# Questions for a Binder of the SpaK Chaperone

Target, the type III secretion chaperone SpaK from Pseudomonadota: MSEKMDDQSHSLGRSLNSVTYSPLSFSQNIHHELSSLVRDALTELGVSDQLLHGFDSHSTIAIDLNEGLSINISLVDDRLFIWSFIPIGEELLIDNARHIMPVLTTVMEYVETGHLTLGKCNDGFELKALINPGALLENKFSEVIYGFYGALKIVSSHR

Starting binder, an antibody Fv with heavy chain (H:) and light chain (L:), each numbered sequentially: VH: QVQLVESGGVVVQPGGSLRLSCAASGFTFSDSHMHWVRQAPGKGLEWVSLILYNGTFEHYSDSVKGRFTISRDNSKNSLYLQMNSLRTEDTALYYCAKSSGGSSRFFALDAWGQGTLVTVSS VL: QSVLTQPPSASGTPGQRVTISCSGSSANSSVGRVNWYQHLPGTAPKLLIYSNDKRPSGVPDRFSGSKSGTSASLAISGLQSEDEADYYCAAAYQSFDYVFGGGTKLTVL

Co-folded model of the target and the binder:
């Protein structure tokens, strides 16, 4: 696993499963509707038309934050991911565990597994969630983005 | 009927602190995002801060960041603004406002209070 | 020096149509959907238009909004004396900030 030297160490990258065939992606209408709903939510938040242009079922949009972090929104067929890379070392993460663990153990609405995950990667950690498409259908994706940003602020902050 | 009633505005000296409250009724408070908006004398509206419906996210305009803290208590249907290190330019009528959420209405402030006046002067 | 620019004043006579503009500070500014507020002196502001062109319940259909590119517009047809007020556009800016325009004082002559 450390010998797999691709730059997407834990994403849907080079493995056979990285190009996953999903029953919910059979219809181009389903893919079109999901990407349109994502663009609609991002438009409300003021994401530029330039970034939204061409966003489709295999796209990632990065929303840059002032502190050098970004919130990334990826649609892979019918799967909606929200994630951020946090460039901190394991020692600093452990030093701040008292503040971070409540974020990771609290249920977050519309996350398929119920909780955000924090995973180790090449030069830091990745905060990530697979989002239930109900967030889009119930018109709640803006709330999900804001909630994720709140969690990211806590996980990425230091004393 | 939706009501938002602000309180706590008084005259305070520069460098001082003040806490504003907003009491909400007539809607499900825990389903709404809450905002503070202010209007300085002779000036337009200025957005100050928001807090998400469940309290998990707060955001501030650059003019108040680091000095003001928004909070909510969903069990009391109440919104708060703690204002520290007050400056004369913070003198304004402070409005409590709500938005109902969703992709098209996240920032649509569909109900407002009458405001509470904060005066910062020596 | 608001990100959203409005004319400081506008005027019209009863029965006429008035348009108030709201434009971003640059052609490619990251400005979300535009909301409009009416602010009568001595009262709370009132949401007039949301999501560029939608009216909340209770707002007369003589108020309409539109957006093209970075420019938005509020139109008031059949102008009435009670429409004399301050009008503000507002939108999300740079993803997470909310900004108001500088406001337009409408006078009904």
């Amino acid at each position: 696993m450390s010998e797999k030297m691709d730059d997407q160490s834990h994403s849907l990258g080079r493995s056979l499963n990285s190009v996953t065939y999903s029953p919910l992606s059979f219809s181009q209408n389903i893919h079109h509707e999901l990407s349109s709903l994502v663009r609609d939510a991002l438009t409300e938040l003021g994401v530029s038309d330039q970034l939204l242009h061409g966003f489709d079922s295999h796209s990632t949009i990065a929303i840059d934050l002032n502190e050098g972090l970004s919130i990334n929104i990826s649609l892979v067929d019918d799967r909606l991911f929200i994630w951020s890379f946090i460039p901190i070392g394991e020692e600093l993460l452990i030093d701040n565990a008292r503040h971070i663990m409540p974020v990771l153990t609290t249920v977050m609405e519309y996350v398929e597994t119920g909780h955000l995950t924090l995973g180790k990667c090449n030069d830091g950690f990745e905060l990530k969630a697979l989002i239930n498409p109900g967030a889009l259908l119930e018109n709640k994706f803006s709330e999900v983005i804001y909630g994720f940003y709140g969690a990211l602020k806590i996980v990425s902050s230091h004393r | 009927q939706v009501q938002l009633v602000e309180s706590g505005g008084v005259v305070v000296q520069p460098g001082g602190s003040l806490r504003l409250s907003c009491a909400a009724s007539g809607f499900t408070f825990s389903d709404s995002h809450m905002h503070w908006v202010r209007q300085a004398p002779g000036k337009g509206l200025e957005w100050v801060s928001l807090i998400l419906y469940n309290g998990t996210f707060e955001h501030y305009s650059d003019s108040v960041k680091g000095r003001f803290t928004i909070s909510r208590d969903n069990s009391k249907n109440s919104l708060y603004l703690q204002m520290n290190s007050l400056r004369t330019e913070d003198t304004a009528l402070y409005y409590c406002a709500k938005s109902s959420g969703g992709s098209s209405r996240f920032f649509a402030l569909d109900a407002w209070g009458q405001g509470t006046l904060v005066t910062v002067s020596s | 020096q608001s990100v959203l620019t409005q004319p400081p004043s506008a005027s019209g006579t009863p029965g006429q149509r008035v348009t108030i503009s709201c434009s971003g500070s640059s052609a490619n500014s990251s400005v979300g959907r535009v909301n409009w507020y009416q602010h009568l002196p001595g009262t709370a502001p009132k949401l007039l238009i949301y999501s560029n062109d939608k009216r909340p319940s209770g707002v007369p259909d003589r108020f309409s909004g539109s957006k093209s590119g970075t420019s938005a517009s509020l139109a008031i047809s059949g102008l009435q004396s009670e429409d004399e007020a301050d009008y503000y556009c507002a939108a999300a800016y740079q993803s997470f900030d909310y900004v108001f325009g500088g406001g337009t004082k409408l006078t009904v002559l």

Every structure and every effect below is computed, the effects from scores of the modelled interface; nothing here is measured by experiment.

## CDR-H3 and the helices around E44 and Y146

Step 1. What happens if H:F106T, in CDR-H3, and L:G32D, in CDR-L1, enter the starting design together?

Prediction: the pair is predicted to be severely damaging, so the starting design remains the incumbent. H:F106 packs against target E44, S142, E143 and Y146, while L:G32 only grazes T43, E44 and G46. With the substitutions, the model finds no arrangement it can trust. One plausible reason is that threonine offers far less greasy surface than phenylalanine.

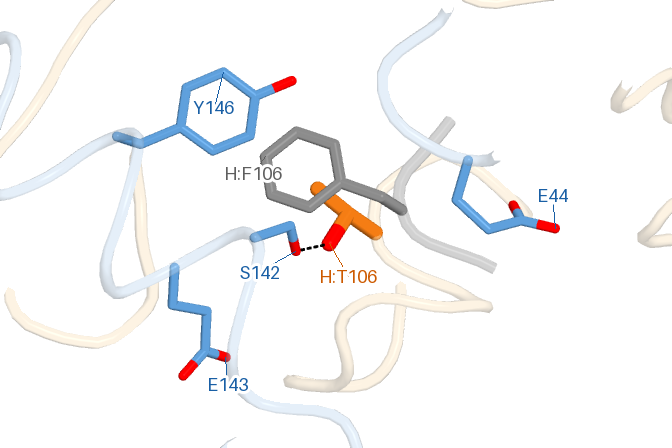
H:F106T, with the old side chain in gray, the new one in orange and target residues E44, S142, E143 and Y146 in blue. Throughout, dashed lines are the polar contacts of just the one model drawn; the text follows the consensus of the predictions, so the two can differ.

Step 2. What do H:E58D, in CDR-H2, and H:F107H, in CDR-H3, do to the incumbent?

Prediction: together they are predicted to be advantageous, and this design becomes the incumbent. H:D58 keeps the backbone hydrogen bond to target K153. H:H107 gives up a backbone hydrogen bond to E44, but packs against E44 and hydrogen-bonds to Y146. L:F96 also reaches I71. Histidine probably suits this spot because it pairs an aromatic ring with polarity, though the two substitutions are not tested apart.

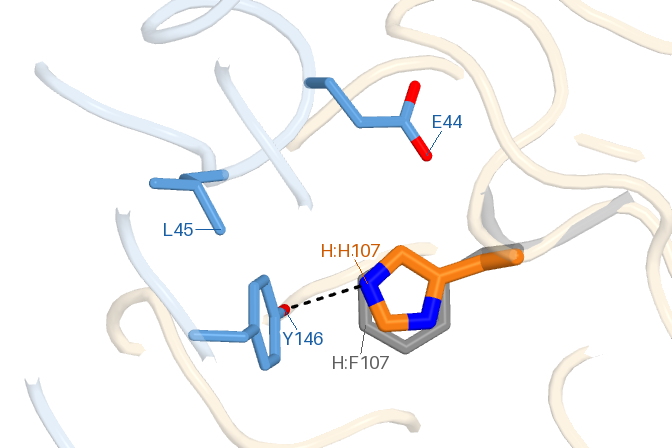
H:F107H beside target residues E44, L45 and Y146.

Step 3. Can the incumbent take H:L52W in CDR-H2, with L:S29K and L:R33H in CDR-L1?

Prediction: predicted affinity falls sharply, and the incumbent stays. Before the change, H:L52 packs on target Y146, and L:R33 forms a salt bridge with D40, hydrogen-bonds to its backbone and packs on T43. L:S29 has no lasting contact. Afterwards the modelled complex is too uncertain to read. Histidine is often uncharged, so it may be a poorer partner for acidic D40.

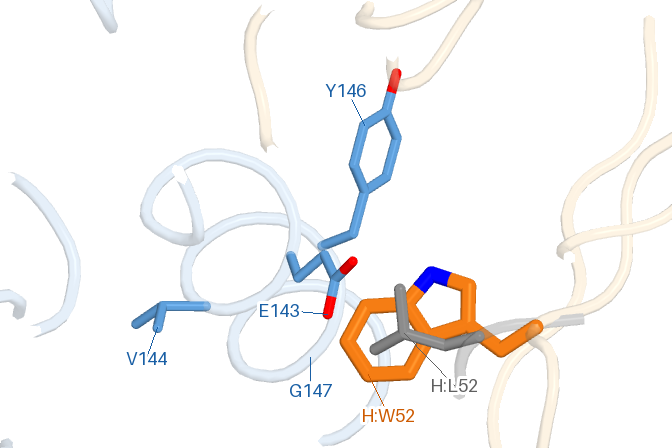
H:L52W beside target residues E143, V144, Y146 and G147.

Step 4. What if H:D58A and H:H107V replace the two side chains at positions 58 and 107?

Prediction: this is expected to be a much weaker binder, and the incumbent is kept. H:A58 loses the backbone hydrogen bond to target K153, and H:V107 merely brushes E44, without the hydrogen bond to Y146. Contacts from H:S103 to A41 and from L:F96 to I63 also vanish, while L:S30 gains a hydrogen bond to the backbone of G46. Valine's side chain cannot hydrogen-bond, which may explain part of the loss.

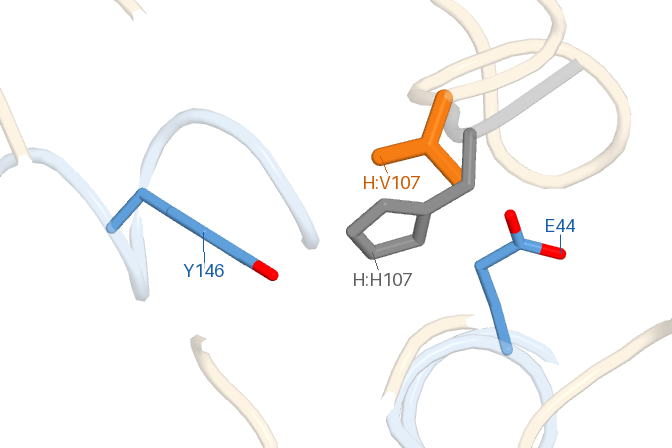
H:H107V beside target residues E44 and Y146.

Step 5. How does the incumbent respond to H:S103R in CDR-H3, L:R33K in CDR-L1 and L:F96I in CDR-L3?

Prediction: the trio is predicted to be severely harmful, and the incumbent holds. H:S103 starts out packed on target A41 and hydrogen-bonded to N139. L:R33 holds D40, and L:F96 covers I63, L65, I71, I145, Y146 and Y149. No dependable pose survives to show which contacts remain. Arginine may simply be too large where serine sits, but the blame cannot be divided.

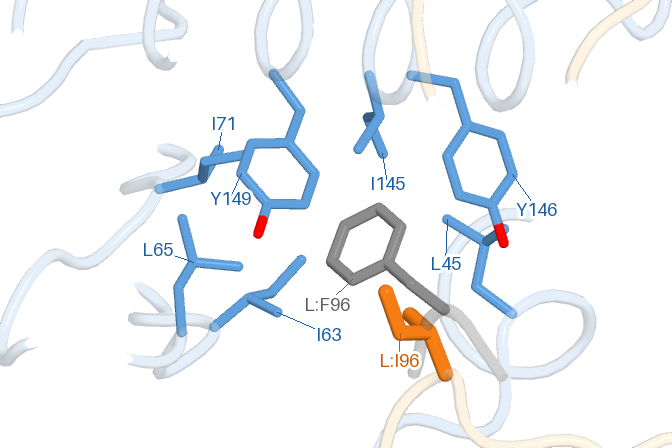
L:F96I beside target residues L45, I63, L65, I71, I145, Y146 and Y149.

## The light-chain loops and CDR-H2

Step 6. What becomes of the incumbent with L:S29D in CDR-L1, and L:S95Y and L:F96V in CDR-L3?

Prediction: the set is predicted to be tolerated, with little change either way, and the incumbent stays. L:D29, like the serine, has no lasting contact. L:V96 keeps target Y146 and Y149 but drops I63, L65, I71 and I145. L:Y95 retains its backbone pairing with L45, adds a backbone hydrogen bond to Y146 and packs on L45, G46, V47, I63 and L65. The tyrosine's ring perhaps compensates for the surface valine gives up.

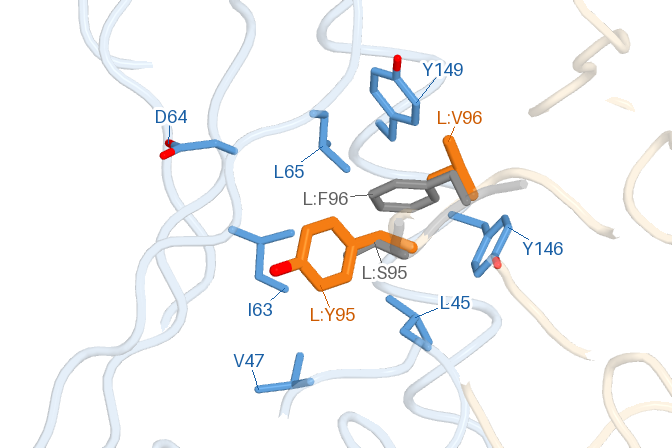
L:F96V and L:S95Y beside target residues L45, V47, I63, D64, L65, Y146 and Y149.

Step 7. Suppose H:Y53S, H:H107M and L:S30A come in together. Does the interface hold?

Prediction: predicted affinity falls steeply, so the incumbent is unchanged. H:S53 no longer packs on target E143, and H:M107 keeps only a faint touch on Y146. H:S103 loses A41 and its side-chain hydrogen bond to N139. L:A30 grazes G46 just as serine does. Methionine has neither histidine's ring nor its hydrogen-bonding ability, a likely contributor here.

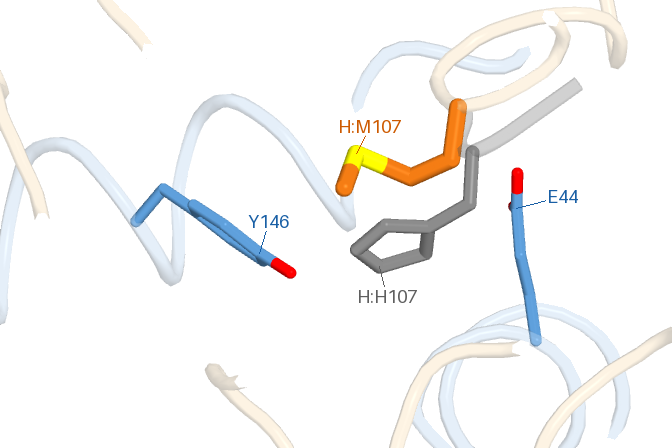
H:H107M beside target residues E44 and Y146.

Step 8. And if position 107 becomes tyrosine, as H:H107Y, alongside H:F57Y and L:S30K?

Prediction: the combination is predicted to be harmless but no improvement, and the incumbent stays. H:Y107 still hydrogen-bonds to target Y146 and packs on it, though it leaves E44. H:Y57 keeps Y146, Y149 and G150 and adds K153. L:K30 still only grazes G46, and L:R33 gains a salt bridge with E44. Tyrosine, like histidine, is both aromatic and polar, which may be why position 107 accepts it.

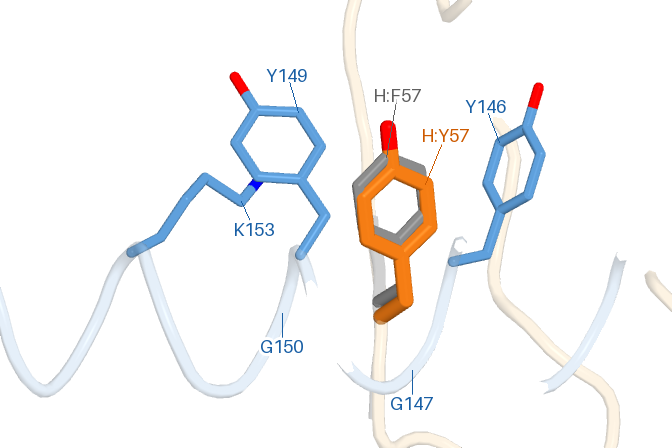
H:F57Y beside target residues Y146, G147, Y149, G150 and K153.

Step 9. Does the incumbent need an aromatic ring at H:57? Consider H:F57M with H:G101Y.

Prediction: predicted affinity barely moves, and the incumbent is retained. H:M57 packs on target Y146, Y149 and G150 as phenylalanine does, perhaps because it too is large and greasy. H:Y101 adds packing on K140 and E143, H:H59 packs on Y149, and L:R33 gains a salt bridge with E44. Only L:F96's contact with I63 is lost. The contacts do not explain why these gains bring no predicted benefit.

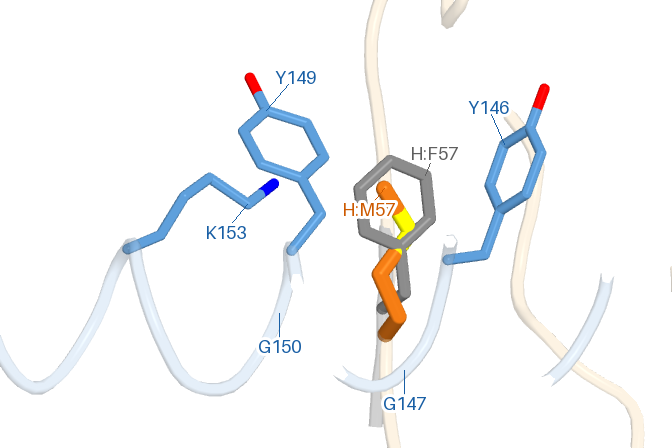
H:F57M beside target residues Y146, G147, Y149, G150 and K153.

Step 10. What follows from L:S29D, L:V31A and L:G32V, all in CDR-L1?

Prediction: this is expected to be a far weaker binder, and the incumbent survives. L:A31 packs on target S48, but L:V32 loses its light touches on T43, E44 and G46. L:R33 loses its salt bridge with D40, a likely cost because it joins opposite charges. H:S103 leaves A41 and L:F96 leaves I71. L:S29D also occurs in step 6, without harm, so it is the less likely culprit.

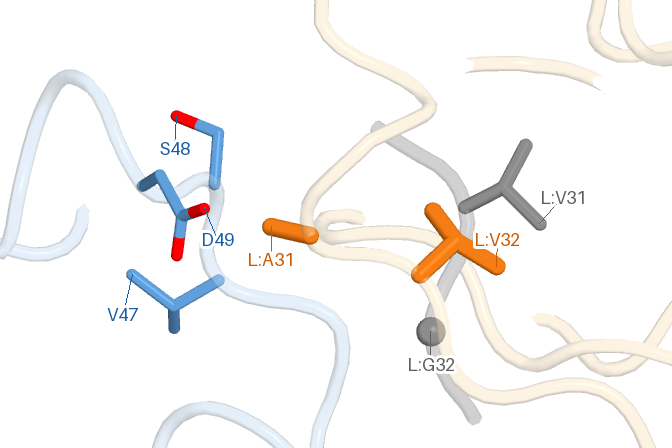
L:V31A and L:G32V beside target residues V47, S48 and D49, with the old binder laid onto the new pose.

## Where both chains meet Y146 and Y149

Step 11. What if H:F106I, L:S30G and L:F96E are made in one design?

Prediction: the trio is predicted to be helpful and becomes the incumbent. H:I106 keeps target S142, E143 and Y146 but leaves E44. L:E96 trades broad packing for a hydrogen bond to Y149 and packing on it, a fair match of polar groups. L:G30 still grazes G46. H:R105 gains a salt bridge with D40 and packs on E44, while H:F57 reaches K153. Against that, H:Y53 loses E143, H:S103 loses A41, and H:H107 loses its hydrogen bond to Y146. No single substitution can claim the gain.

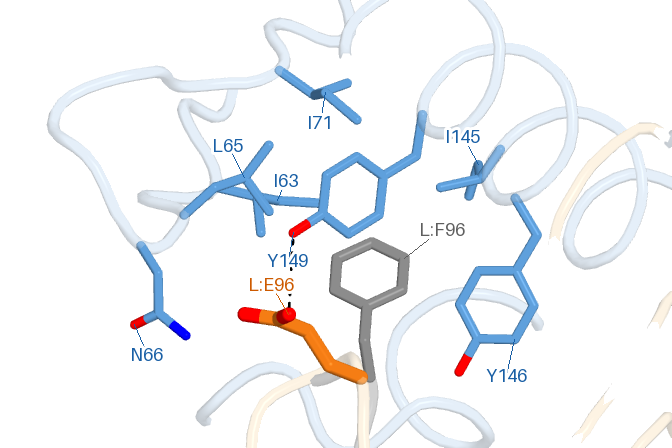
L:F96E beside target residues I63, L65, N66, I71, I145, Y146 and Y149.

Step 12. How does this incumbent take H:T56L and H:F57Y, neighbors in CDR-H2?

Prediction: the pair is predicted to be damaging, and the incumbent stays. H:L56 has the same faint contacts with target G147, G150 and A151 as threonine. H:Y57 exchanges K153 for G150, and H:L50 no longer packs on Y146. These shifts only partly account for the result. Since H:F57Y is tolerated in step 8, H:T56L is a suspect, but the background differs.

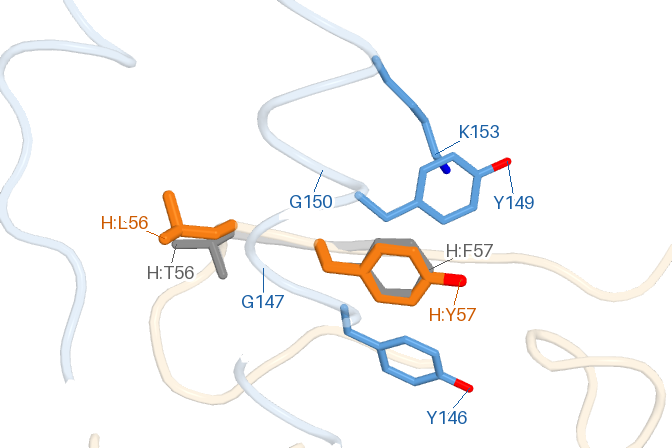
H:F57Y and H:T56L beside target residues Y146, G147, Y149, G150 and K153.

Step 13. Is there room for H:L50Y, H:G102Q and L:G30R?

Prediction: predicted affinity falls sharply, and the incumbent is kept. The binder shifts on the target. L:R30 packs on G46 and hydrogen-bonds to the backbone of D64, and H:L52 and H:Y53 pack on E143, while H:G101 gains a backbone hydrogen bond to K140. Yet H:Y50 barely meets Y146, H:Q102 loses the backbone hydrogen bond to E143, and links to K153 and D40 break. All three new side chains are larger, which may force the shift.

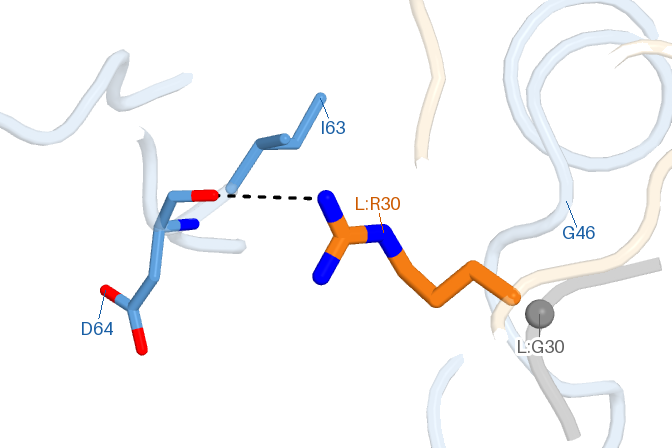
L:G30R beside target residues G46, I63 and D64.

Step 14. What do three modest-looking changes do: H:L50I, H:R105N and L:S51T?

Prediction: they are predicted to be severely damaging together, and the incumbent remains. It has H:L50 packed on target Y146, H:R105 in salt bridges with D40 and E44, and L:S51 lightly touching E44. The new complex has no reliable pose, so the contacts cannot say which substitution is responsible.

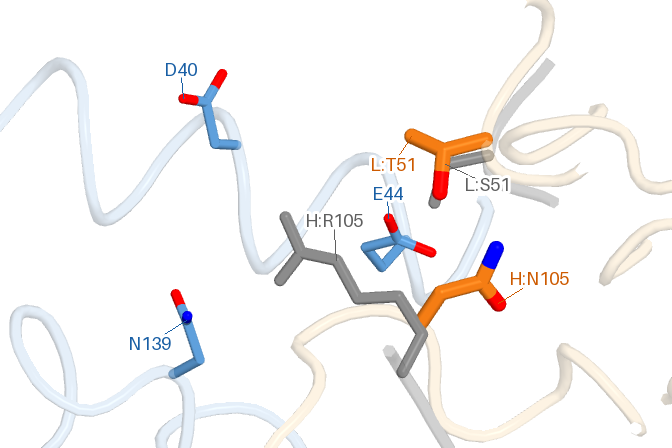
H:R105N and L:S51T beside target residues D40, E44 and N139.

Step 15. Can H:57 carry a positive charge, as H:F57R, while L:E96A trims the light chain?

Prediction: this is expected to be a much weaker binder, and the incumbent stands. H:F57 packs on target Y146, Y149 and K153, and L:E96 hydrogen-bonds to Y149; neither contact can be confirmed in the unsettled new model. Arginine near K153 sets like charges close together, a probable penalty.

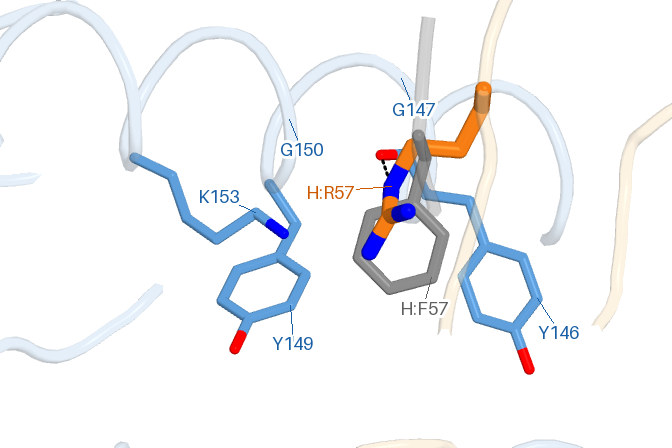
H:F57R beside target residues Y146, G147, Y149, G150 and K153.

Step 16. What do H:T56Q, H:R105S and L:S95L do in combination?

Prediction: predicted affinity rises, and this design is the new incumbent. L:L95 keeps its backbone hydrogen bonds to target L45 and Y146 and now packs on L45, I63 and Y149, where a greasy side chain plausibly fits. H:S105 swaps salt bridges for a hydrogen bond to E44. H:Q56 makes faint contacts that extend to T106, V107 and M108. H:H59 hydrogen-bonds to K153, and H:H107 regains Y146. H:F57 loses K153 and L:R33 loses T43. The credit remains shared.

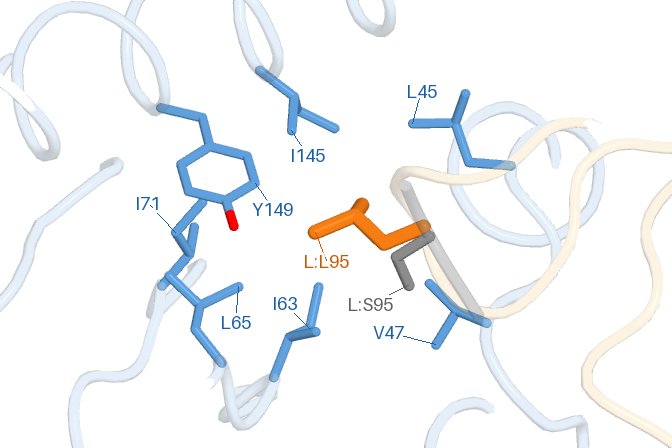
L:S95L beside target residues L45, V47, I63, L65, I71, I145 and Y149.

Step 17. Finally, how do H:G102Y, H:S103D and H:I106M fare within CDR-H3?

Prediction: the trio is predicted to be harmful, and the incumbent stays. H:Y102 loses the backbone hydrogen bond to target E143, perhaps because its bulk disturbs the loop. H:D103 only skims N139, and H:M106 keeps S142 and Y146 but not E143. H:H59 loses K153, and H:S105 no longer packs on E44.

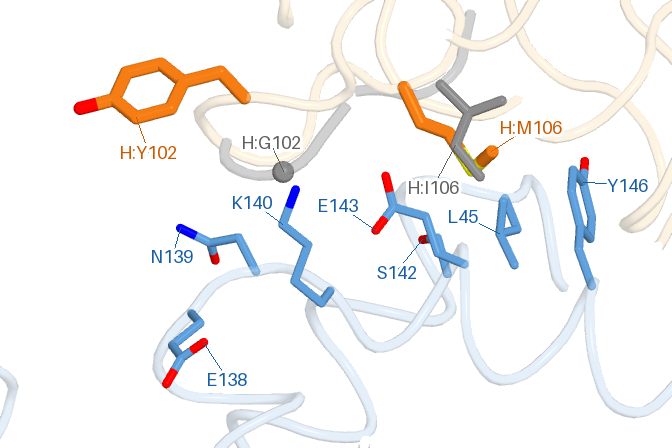
H:I106M and H:G102Y beside target residues L45, E138, N139, K140, S142, E143 and Y146.

The overall best is therefore the design from step 16, expected to be a far stronger binder than the start: VH: QVQLVESGGVVVQPGGSLRLSCAASGFTFSDSHMHWVRQAPGKGLEWVSLILYNGQFDHYSDSVKGRFTISRDNSKNSLYLQMNSLRTEDTALYYCAKSSGGSSSIHALDAWGQGTLVTVSS VL: QSVLTQPPSASGTPGQRVTISCSGSSANSGVGRVNWYQHLPGTAPKLLIYSNDKRPSGVPDRFSGSKSGTSASLAISGLQSEDEADYYCAAAYQLEDYVFGGGTKLTVL

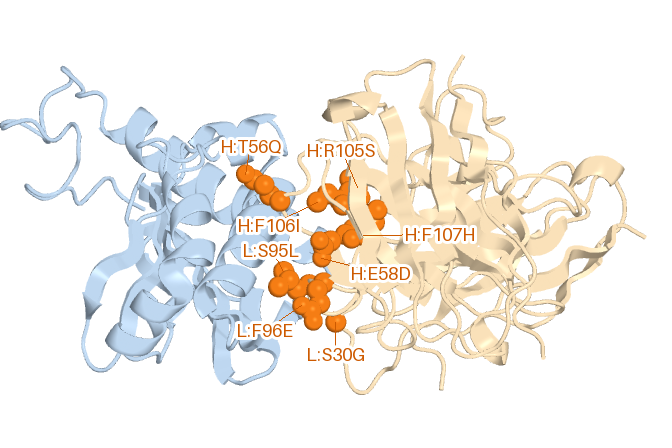
The whole final complex, with the target in pale blue, the binder in pale orange and the side chains that differ from the start as orange spheres.

## What this target wants from a binder

The predictions favor a heavy chain centered on target Y146. H:L50 and H:L52 do best left as leucine, since every replacement tried sits in a damaging set. H:57 favors a large, greasy side chain: phenylalanine is kept, methionine and tyrosine can be tolerated, and arginine looks risky. At H:107, histidine or tyrosine is favored over valine or methionine. H:106 favors isoleucine in the final setting, and threonine looks poor.

Around target E143 and N139, the predictions favor small residues: glycine at H:102 and serine at H:103. Near E44, serine at H:105 serves well in the final design, whereas asparagine appears only in a damaging set. Acidic H:D58 goes with a kept link to K153.

On the light chain, L:R33 is worth keeping opposite acidic D40 and E44; lysine and histidine both appear in damaging sets. L:95 favors a greasy side chain such as leucine beside L45 and I63, and L:E96 can then engage Y149. Bulk or charge at L:G32 is best avoided.

Most substitutions are tested in company, so these lessons are leanings, not isolated effects, and whether any of these designs truly binds remains unknown.